A phenylalanine closes the chain of the target, large ribosomal subunit protein uL23 from a Thermoplasmata archaeon, and lies at one edge of a site made of loops, short strands and helices. The binder is an antibody Fv, numbered sequentially along each chain. All structures and binding effects described here are computed, not measured.

Target: MSDLRHRILLHAYVTEKSMDEMERQNKLEFKVDQRATRAEVKRAVEQIYQCKVDKVNVKIVKAGKIATVRFKKEYSAEDIGSRAGVF

Starting design: VH: QVQLVESGPEMRKPGESLKISCKTSGYNDTDFIVAWVRQLPGKGLQWMGIIFSYTSFKRYHPSVQGHVTMSTDSSLTTAYLQWSSLKASDTGIYYCARLDFDPFTLEPQESWGQGTLVTVSS VL: DIQLTQSPDSLAVSLGERATINCKSSQSLLLKYFSENYLAWYQHKSGQPPKLLFFWASRRASGVSDRFSGSGSGTDFTLTIDNLQAEDVALYYCQHNRGLIRNFGQGTKLEIK

Co-folded model of the target and the binder:
Amino acid sequence: MSDLRHRILLHAYVTEKSMDEMERQNKLEFKVDQRATRAEVKRAVEQIYQCKVDKVNVKIVKAGKIATVRFKKEYSAEDIGSRAGVF
Amino acid sequence: QVQLVESGPEMRKPGESLKISCKTSGYNDTDFIVAWVRQLPGKGLQWMGIIFSYTSFKRYHPSVQGHVTMSTDSSLTTAYLQWSSLKASDTGIYYCARLDFDPFTLEPQESWGQGTLVTVSS
Amino acid sequence: DIQLTQSPDSLAVSLGERATINCKSSQSLLLKYFSENYLAWYQHKSGQPPKLLFFWASRRASGVSDRFSGSGSGTDFTLTIDNLQAEDVALYYCQHNRGLIRNFGQGTKLEIK
């Protein structure tokens, strides 16, 4: 979808912890816009990657706002990460 | 506009150390992702590994794990590839590539260095 | 670890004719829910860095001539170059990008007959 007016997702946020979370908990992390809400992140991820999101948590770190996205069981975080082409 | 400049050609003997560099220039963004790809004589392209500058997360191809080290210096916007003990079989051309990704179109955005020739011989 | 095997290892094709390069993967590159194949094609000319031609098997990268086409699914993929030109002489590689380890095929050398 090319319809998003402003960029919610900036790039994947990859750490040893996020890779472990991907494998064990079906999660990916993204650096997101500072003003992004959990609802906006969920919609952006579902729209861009054509998937369903179970839960979004956000945190502020020195590098910016990081969203942790857990996908519904029907979707693989590893497959989505591969589609993203970043890791 | 991203440009990658790799360090110049290197000549070494087996057992010597070496560190080559890949500098990204033309912007101040410290968040970059670099892949290393080499071409050995008589062989094709070999993907070596990927490193994320902002987390220092890295993953090596199994064939080079334990033999090379990737690192970054975010203040210099530079990625490095390093050997503690070179082998003659390391002779080849080493490319760095910065990987950027458009999350709206999922189209990969790649910028490549010019390649660094590494020659390892007695 | 996913391995890619290209065929042929080399080929010579007359100017204006069609060149066909095949790539076979040891495992499926099709992601079930996305109907996308995580295979890329690269062109590598002497003295230059590699150039991306296709991603997702068939999606042409920006700036790549429409004489090139990518096709295939699952484990079998094809790069086709129509109306071959002298500037198409190069090595060609497939690469998978399903995951963090992104192996290349062994390469195919394309020459003018």

Initially, heavy-chain CDR-H2 lies along target residues 11 to 19, CDR-H3 reaches Leu4, Ile48 and Val86, and the light chain covers the stretch from Glu74 to the terminal Phe87. Each round mutates the parent, the best design so far.

Round 1 combines heavy-chain T55F and L106E, and the variant is predicted to perform far worse than the parent. Thr55 packs on target Tyr13, Val14 and Thr15 and hydrogen-bonds to the Val14 backbone, while Leu106 touches target Ile48. The variant cannot be placed reliably, so either the bulky ring or the new charge could be responsible.

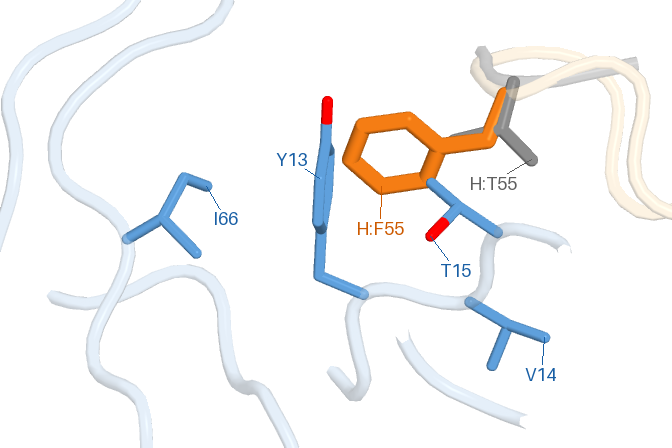
Heavy-chain T55F, superposed on the parent's pose near target Tyr13, Val14 and Thr15, with the old side chain gray, the new one orange and target residues blue. Dashes in these pictures mark polar contacts in a single prediction; some don't hold up in repeat predictions, and the text doesn't count them.

Given heavy-chain T55L and L106I in round 2, the binder is expected to bind far worse. Again no trustworthy pose emerges. Position 106 stays hydrophobic this time, so suspicion falls on the shared loss of the Thr55 hydroxyl, though neither mutation is isolated.

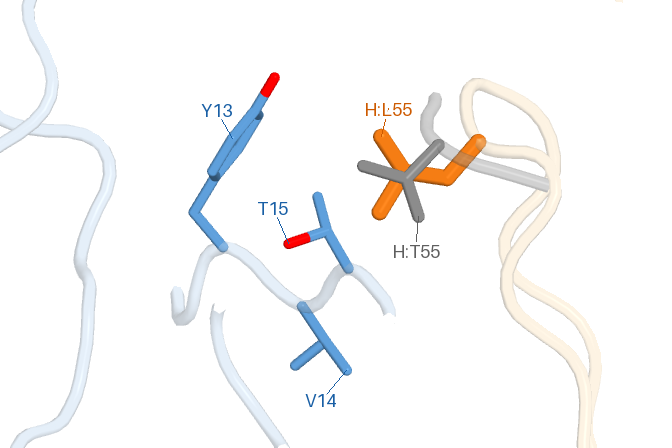
Heavy-chain T55L, superposed on the parent's pose near target Tyr13, Val14 and Thr15.

In round 3, heavy-chain F101W ranks about level with the parent for predicted binding. The indole leaves target Val86 for Leu9, Leu10, His11 and Tyr49, hydrogen-bonding to that tyrosine. A wider reach brings no evident gain, and Phe101 stays.

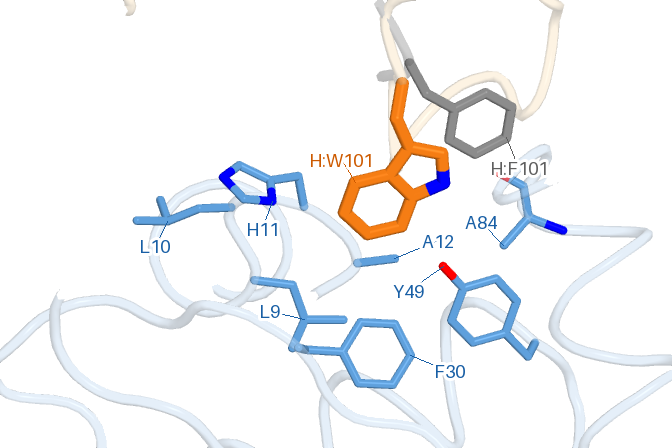
Heavy-chain F101W with target Leu9, Leu10, His11 and Tyr49.

The heavy-chain P108R mutant of round 4 is expected to bind more avidly and becomes the parent. Neither side chain touches the target steadily, so direct contacts do not explain this. Removing proline may let CDR-H3 settle differently: heavy-chain Phe101 now meets target Arg83 and light-chain Phe34 meets target Tyr49, while light-chain Arg98 loses its salt bridge to target Asp79.

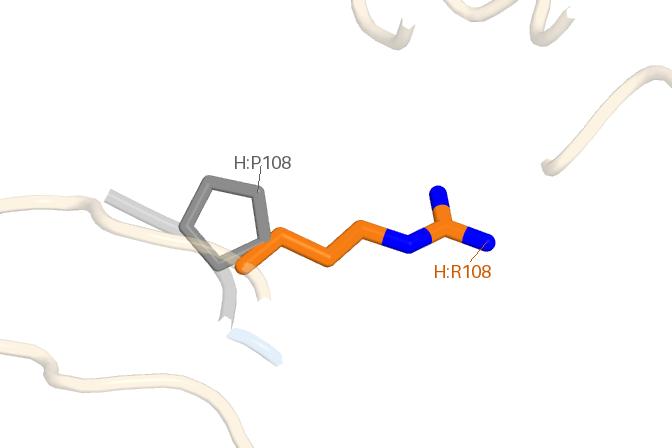
Heavy-chain P108R, with no target residue near enough to draw.

Round 5 pairs heavy-chain Y54F with light-chain E36R, and the variant is predicted to perform far worse. Phe54 still packs on target His11 and Tyr13 but lacks the hydrogen bond to the Ala12 backbone. Arg36 turns a salt bridge with target Arg83 into a meeting of positive charges. Both changes are plausible costs, and their shares are unknown.

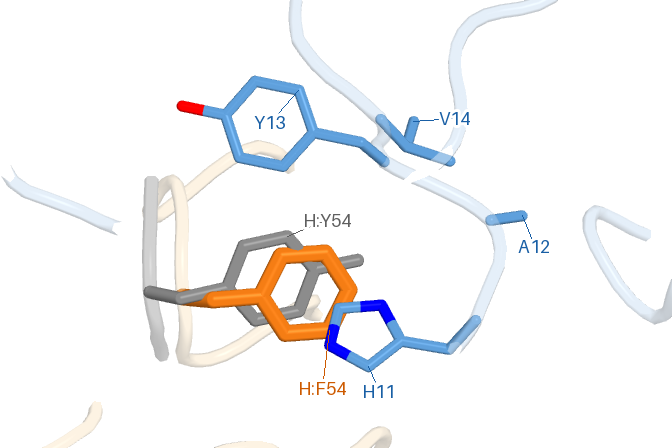
Heavy-chain Y54F with target His11, Ala12 and Tyr13.

With heavy-chain P103W in round 6, the binder is predicted to bind worse. The proline's backbone hydrogen-bonds to target Tyr49, whereas tryptophan packs on Ile48 without that bond. Heavy-chain Phe101 also leaves target Arg83 and Gly85, suggesting that proline helps hold the loop in shape.

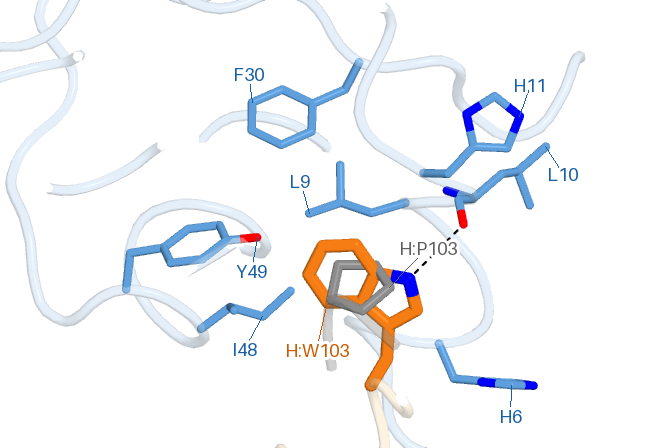
Heavy-chain P103W with target Leu9, Ile48 and Tyr49.

Heavy-chain F57L, in round 7, ranks about equally for predicted binding and is not retained. Leucine keeps the packing on target Val14, Thr15 and Glu16 but falls short of Met19. An aromatic ring therefore seems dispensable here.

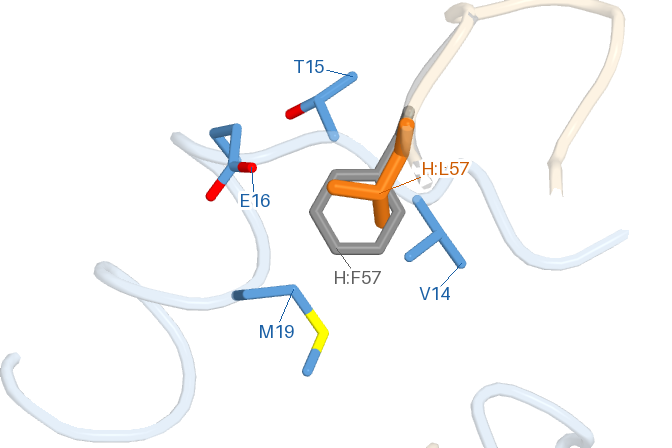
Heavy-chain F57L with target Val14, Thr15, Glu16 and Met19.

The light-chain F34P mutant of round 8 is expected to bind much as the parent does, and Phe34 stays. Proline gives up target Asp79 and Ile80, keeps Tyr49 and Arg83, and adds Gln50. New CDR-H3 packing on target Leu4, Ile8 and Phe30 may offset the missing ring.

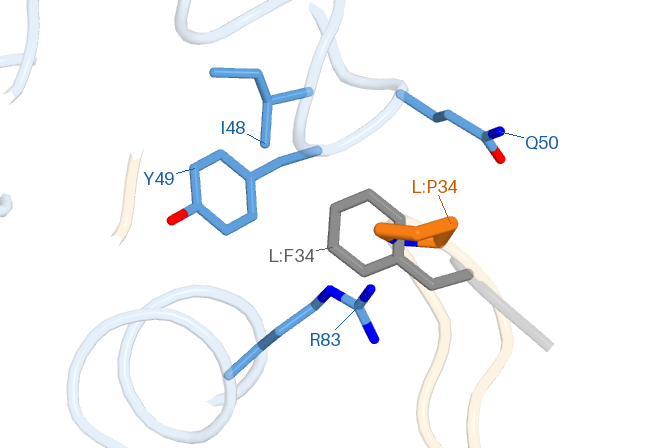
Light-chain F34P with target Tyr49, Gln50 and Arg83, the parent superposed on the new pose.

Round 9 introduces heavy-chain F104Y and light-chain Y33N, and the variant is predicted to perform better, so both pass into the parent. Where Phe104 touched target His6, Tyr104 packs on Arg7, Leu9 and Ile48 and hydrogen-bonds to the backbone of Ile8 and Leu9. Asn33 keeps target Tyr75 and trades a bond to the Gln50 backbone for bonds to the Ser76 backbone and to Asp79. Light-chain Lys32 and Tyr38 also gain bonds to that aspartate. Either polar network could underlie the improvement.

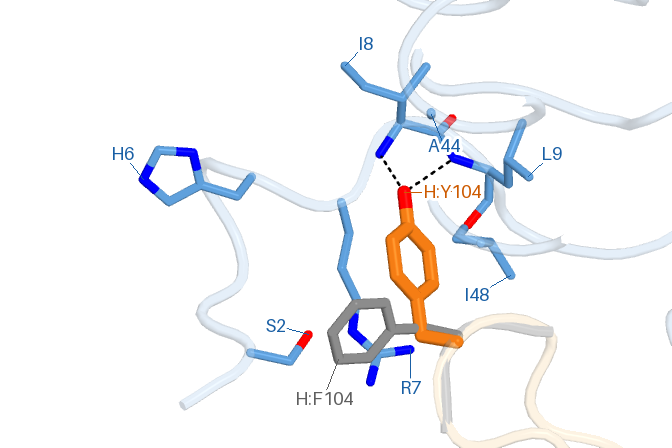
Heavy-chain F104Y with target His6, Arg7, Ile8, Leu9 and Ile48.

Given heavy-chain T55I and R108Y in round 10, the binder is expected to bind worse. Isoleucine is branched like threonine but has no hydroxyl; it loses the bond to target Val14 and touches only Thr15. Arg108, which in this parent hydrogen-bonds to the target Phe87 backbone, gives way to a tyrosine with no lasting contact. Either loss could matter.

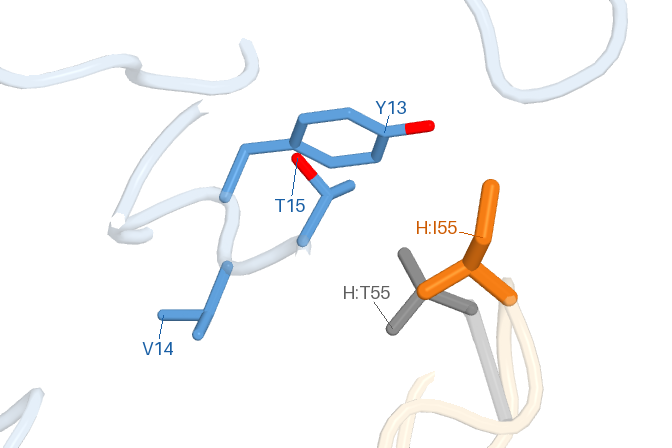
Heavy-chain T55I with target Tyr13, Val14 and Thr15.

In round 11, light-chain L100T ranks about level for predicted binding, and Leu100 is kept. The shorter threonine holds target Phe87 but releases Met19, again suggesting that contact with this methionine contributes little.

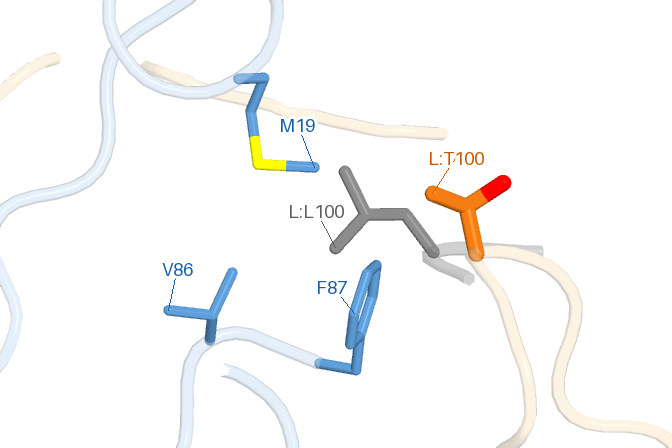
Light-chain L100T with target Met19 and Phe87.

The heavy-chain Y104F mutant of round 12 is expected to bind less avidly. Without the hydroxyl, the bonds to the target Ile8 and Leu9 backbone vanish, and the ring packs only on Arg7. This lone reversion supports a contribution from Tyr104 in round 9, probably as an anchor for its loop, while the worth of light-chain Asn33 remains unresolved.

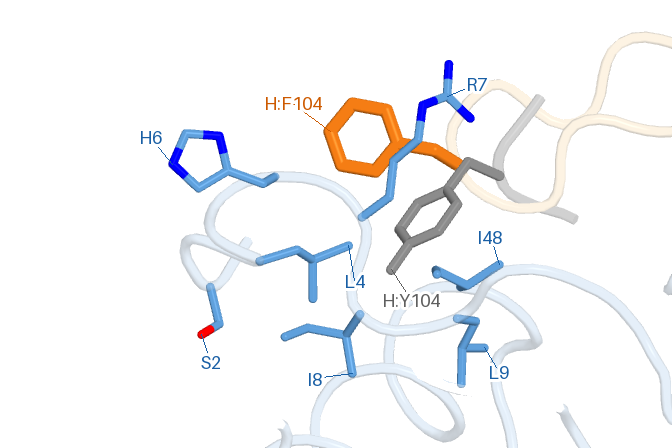
Heavy-chain Y104F with target Arg7, Ile8, Leu9 and Ile48.

Round 13 combines heavy-chain F57S and R59M, and the variant is predicted to perform worse. Serine keeps target Val14 and Thr15 and bonds to the Glu16 backbone, but offers little hydrophobic surface. Methionine exchanges the Arg59 salt bridge with target Glu16 for packing on Met19. The new contacts apparently fail to repay the combined losses.

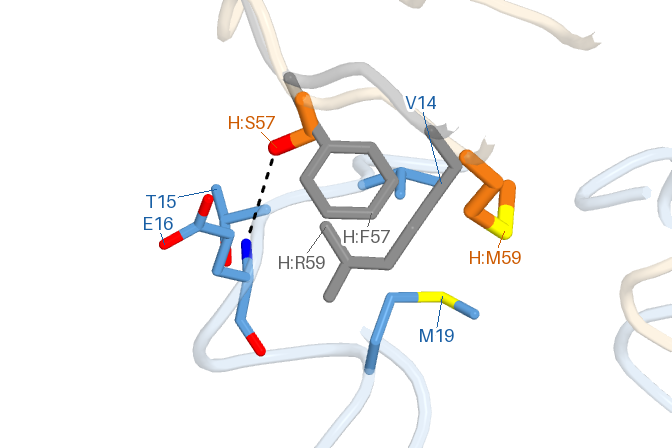
Heavy-chain F57S and R59M with target Val14, Thr15, Glu16 and Met19.

With heavy-chain F57I and R108H in round 14, the binder is predicted to bind worse. Isoleucine touches target Val14, Thr15 and Glu16, as the tolerated leucine did, while histidine loses the bond to the target Phe87 backbone. This points toward position 108, although isoleucine's different branching cannot be excluded.

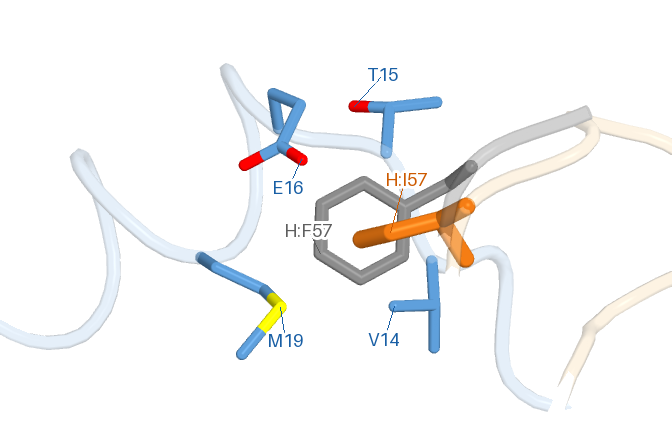
Heavy-chain F57I with target Val14, Thr15, Glu16 and Met19.

Heavy-chain F57G, in round 15, ranks lower for predicted binding. Glycine only grazes target Val14, Glu16 and Met19, and new contacts from heavy-chain Lys58 and Arg59 do not make up for it. Taken with the leucine result, this suggests that the position needs some hydrophobic bulk.

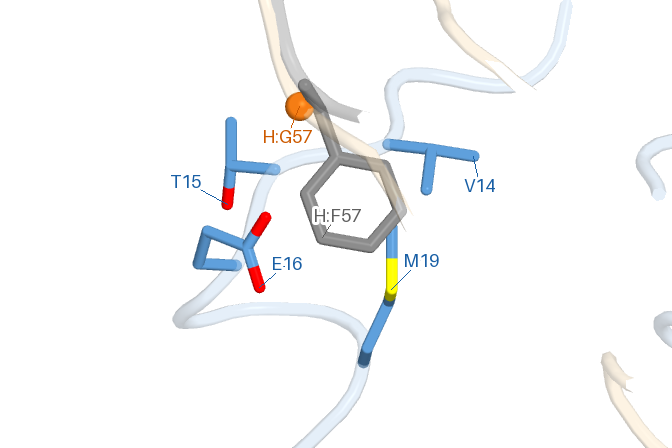
Heavy-chain F57G with target Val14, Thr15, Glu16 and Met19.

The light-chain F34Y mutant of round 16 is expected to bind more avidly and becomes the parent. The ring still packs on target Asp79, Ile80 and Arg83, and tyrosine adds a hydrogen bond to the Tyr49 backbone. That bond probably outweighs the packing that heavy-chain Phe101 loses on target Arg83 and Ala84.

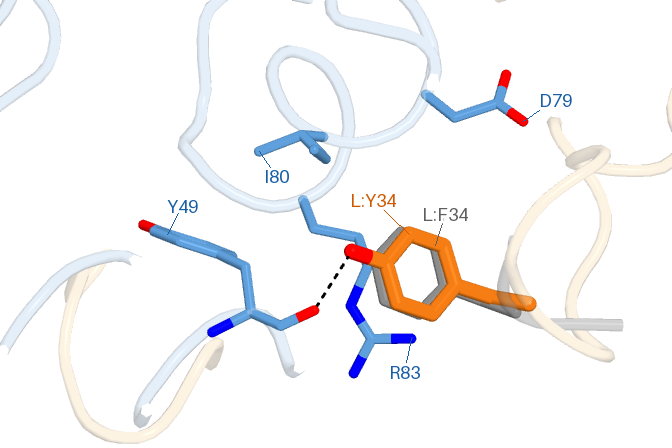
Light-chain F34Y with target Tyr49, Asp79, Ile80 and Arg83.

This variant is the best overall, carrying heavy-chain F104Y and P108R with light-chain Y33N and F34Y. Its predicted binding is far better than that of the starting design, and its interface is modelled with confidence.

Final design: VH: QVQLVESGPEMRKPGESLKISCKTSGYNDTDFIVAWVRQLPGKGLQWMGIIFSYTSFKRYHPSVQGHVTMSTDSSLTTAYLQWSSLKASDTGIYYCARLDFDPYTLERQESWGQGTLVTVSS VL: DIQLTQSPDSLAVSLGERATINCKSSQSLLLKNYSENYLAWYQHKSGQPPKLLFFWASRRASGVSDRFSGSGSGTDFTLTIDNLQAEDVALYYCQHNRGLIRNFGQGTKLEIK

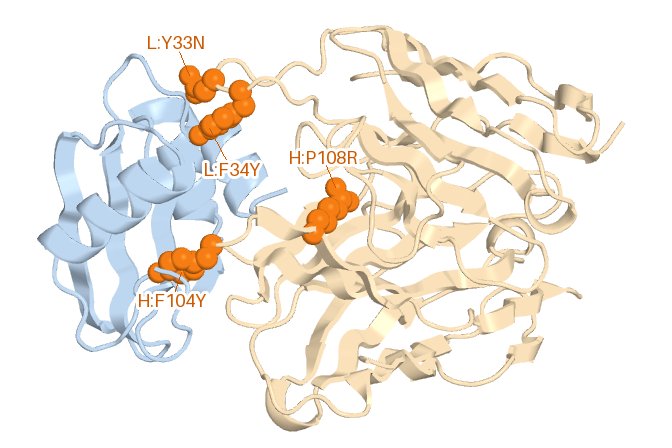
The final complex, with the target pale blue, the binder pale orange and side chains that differ from the start as orange spheres.

The predictions favor, above all, side chains that pack against this target while offering a hydroxyl to its exposed backbone. Heavy-chain Tyr104 does so at target Ile8 and Leu9, and light-chain Tyr34 at target Tyr49; each is predicted to outperform phenylalanine. Heavy-chain Tyr54 and Thr55 appear to do likewise at target Ala12 and Val14, though they are only ever replaced alongside another mutation.

Around these anchors, the models favor a sizeable hydrophobic residue at heavy-chain 57, proline at 103 and arginine at 108, although that arginine has no steady target contact in the final design. Opposite charges are best kept paired, notably light-chain Glu36 with target Arg83 and heavy-chain Arg59 with target Glu16, again on the evidence of double mutants. Heavy-chain 101 and light-chain 100 tolerate the substitutions tried. The changes to avoid are removing the anchoring hydroxyls, enlarging heavy-chain 55 or 103, stripping heavy-chain 57 of its side chain, and placing a positive charge at light-chain 36.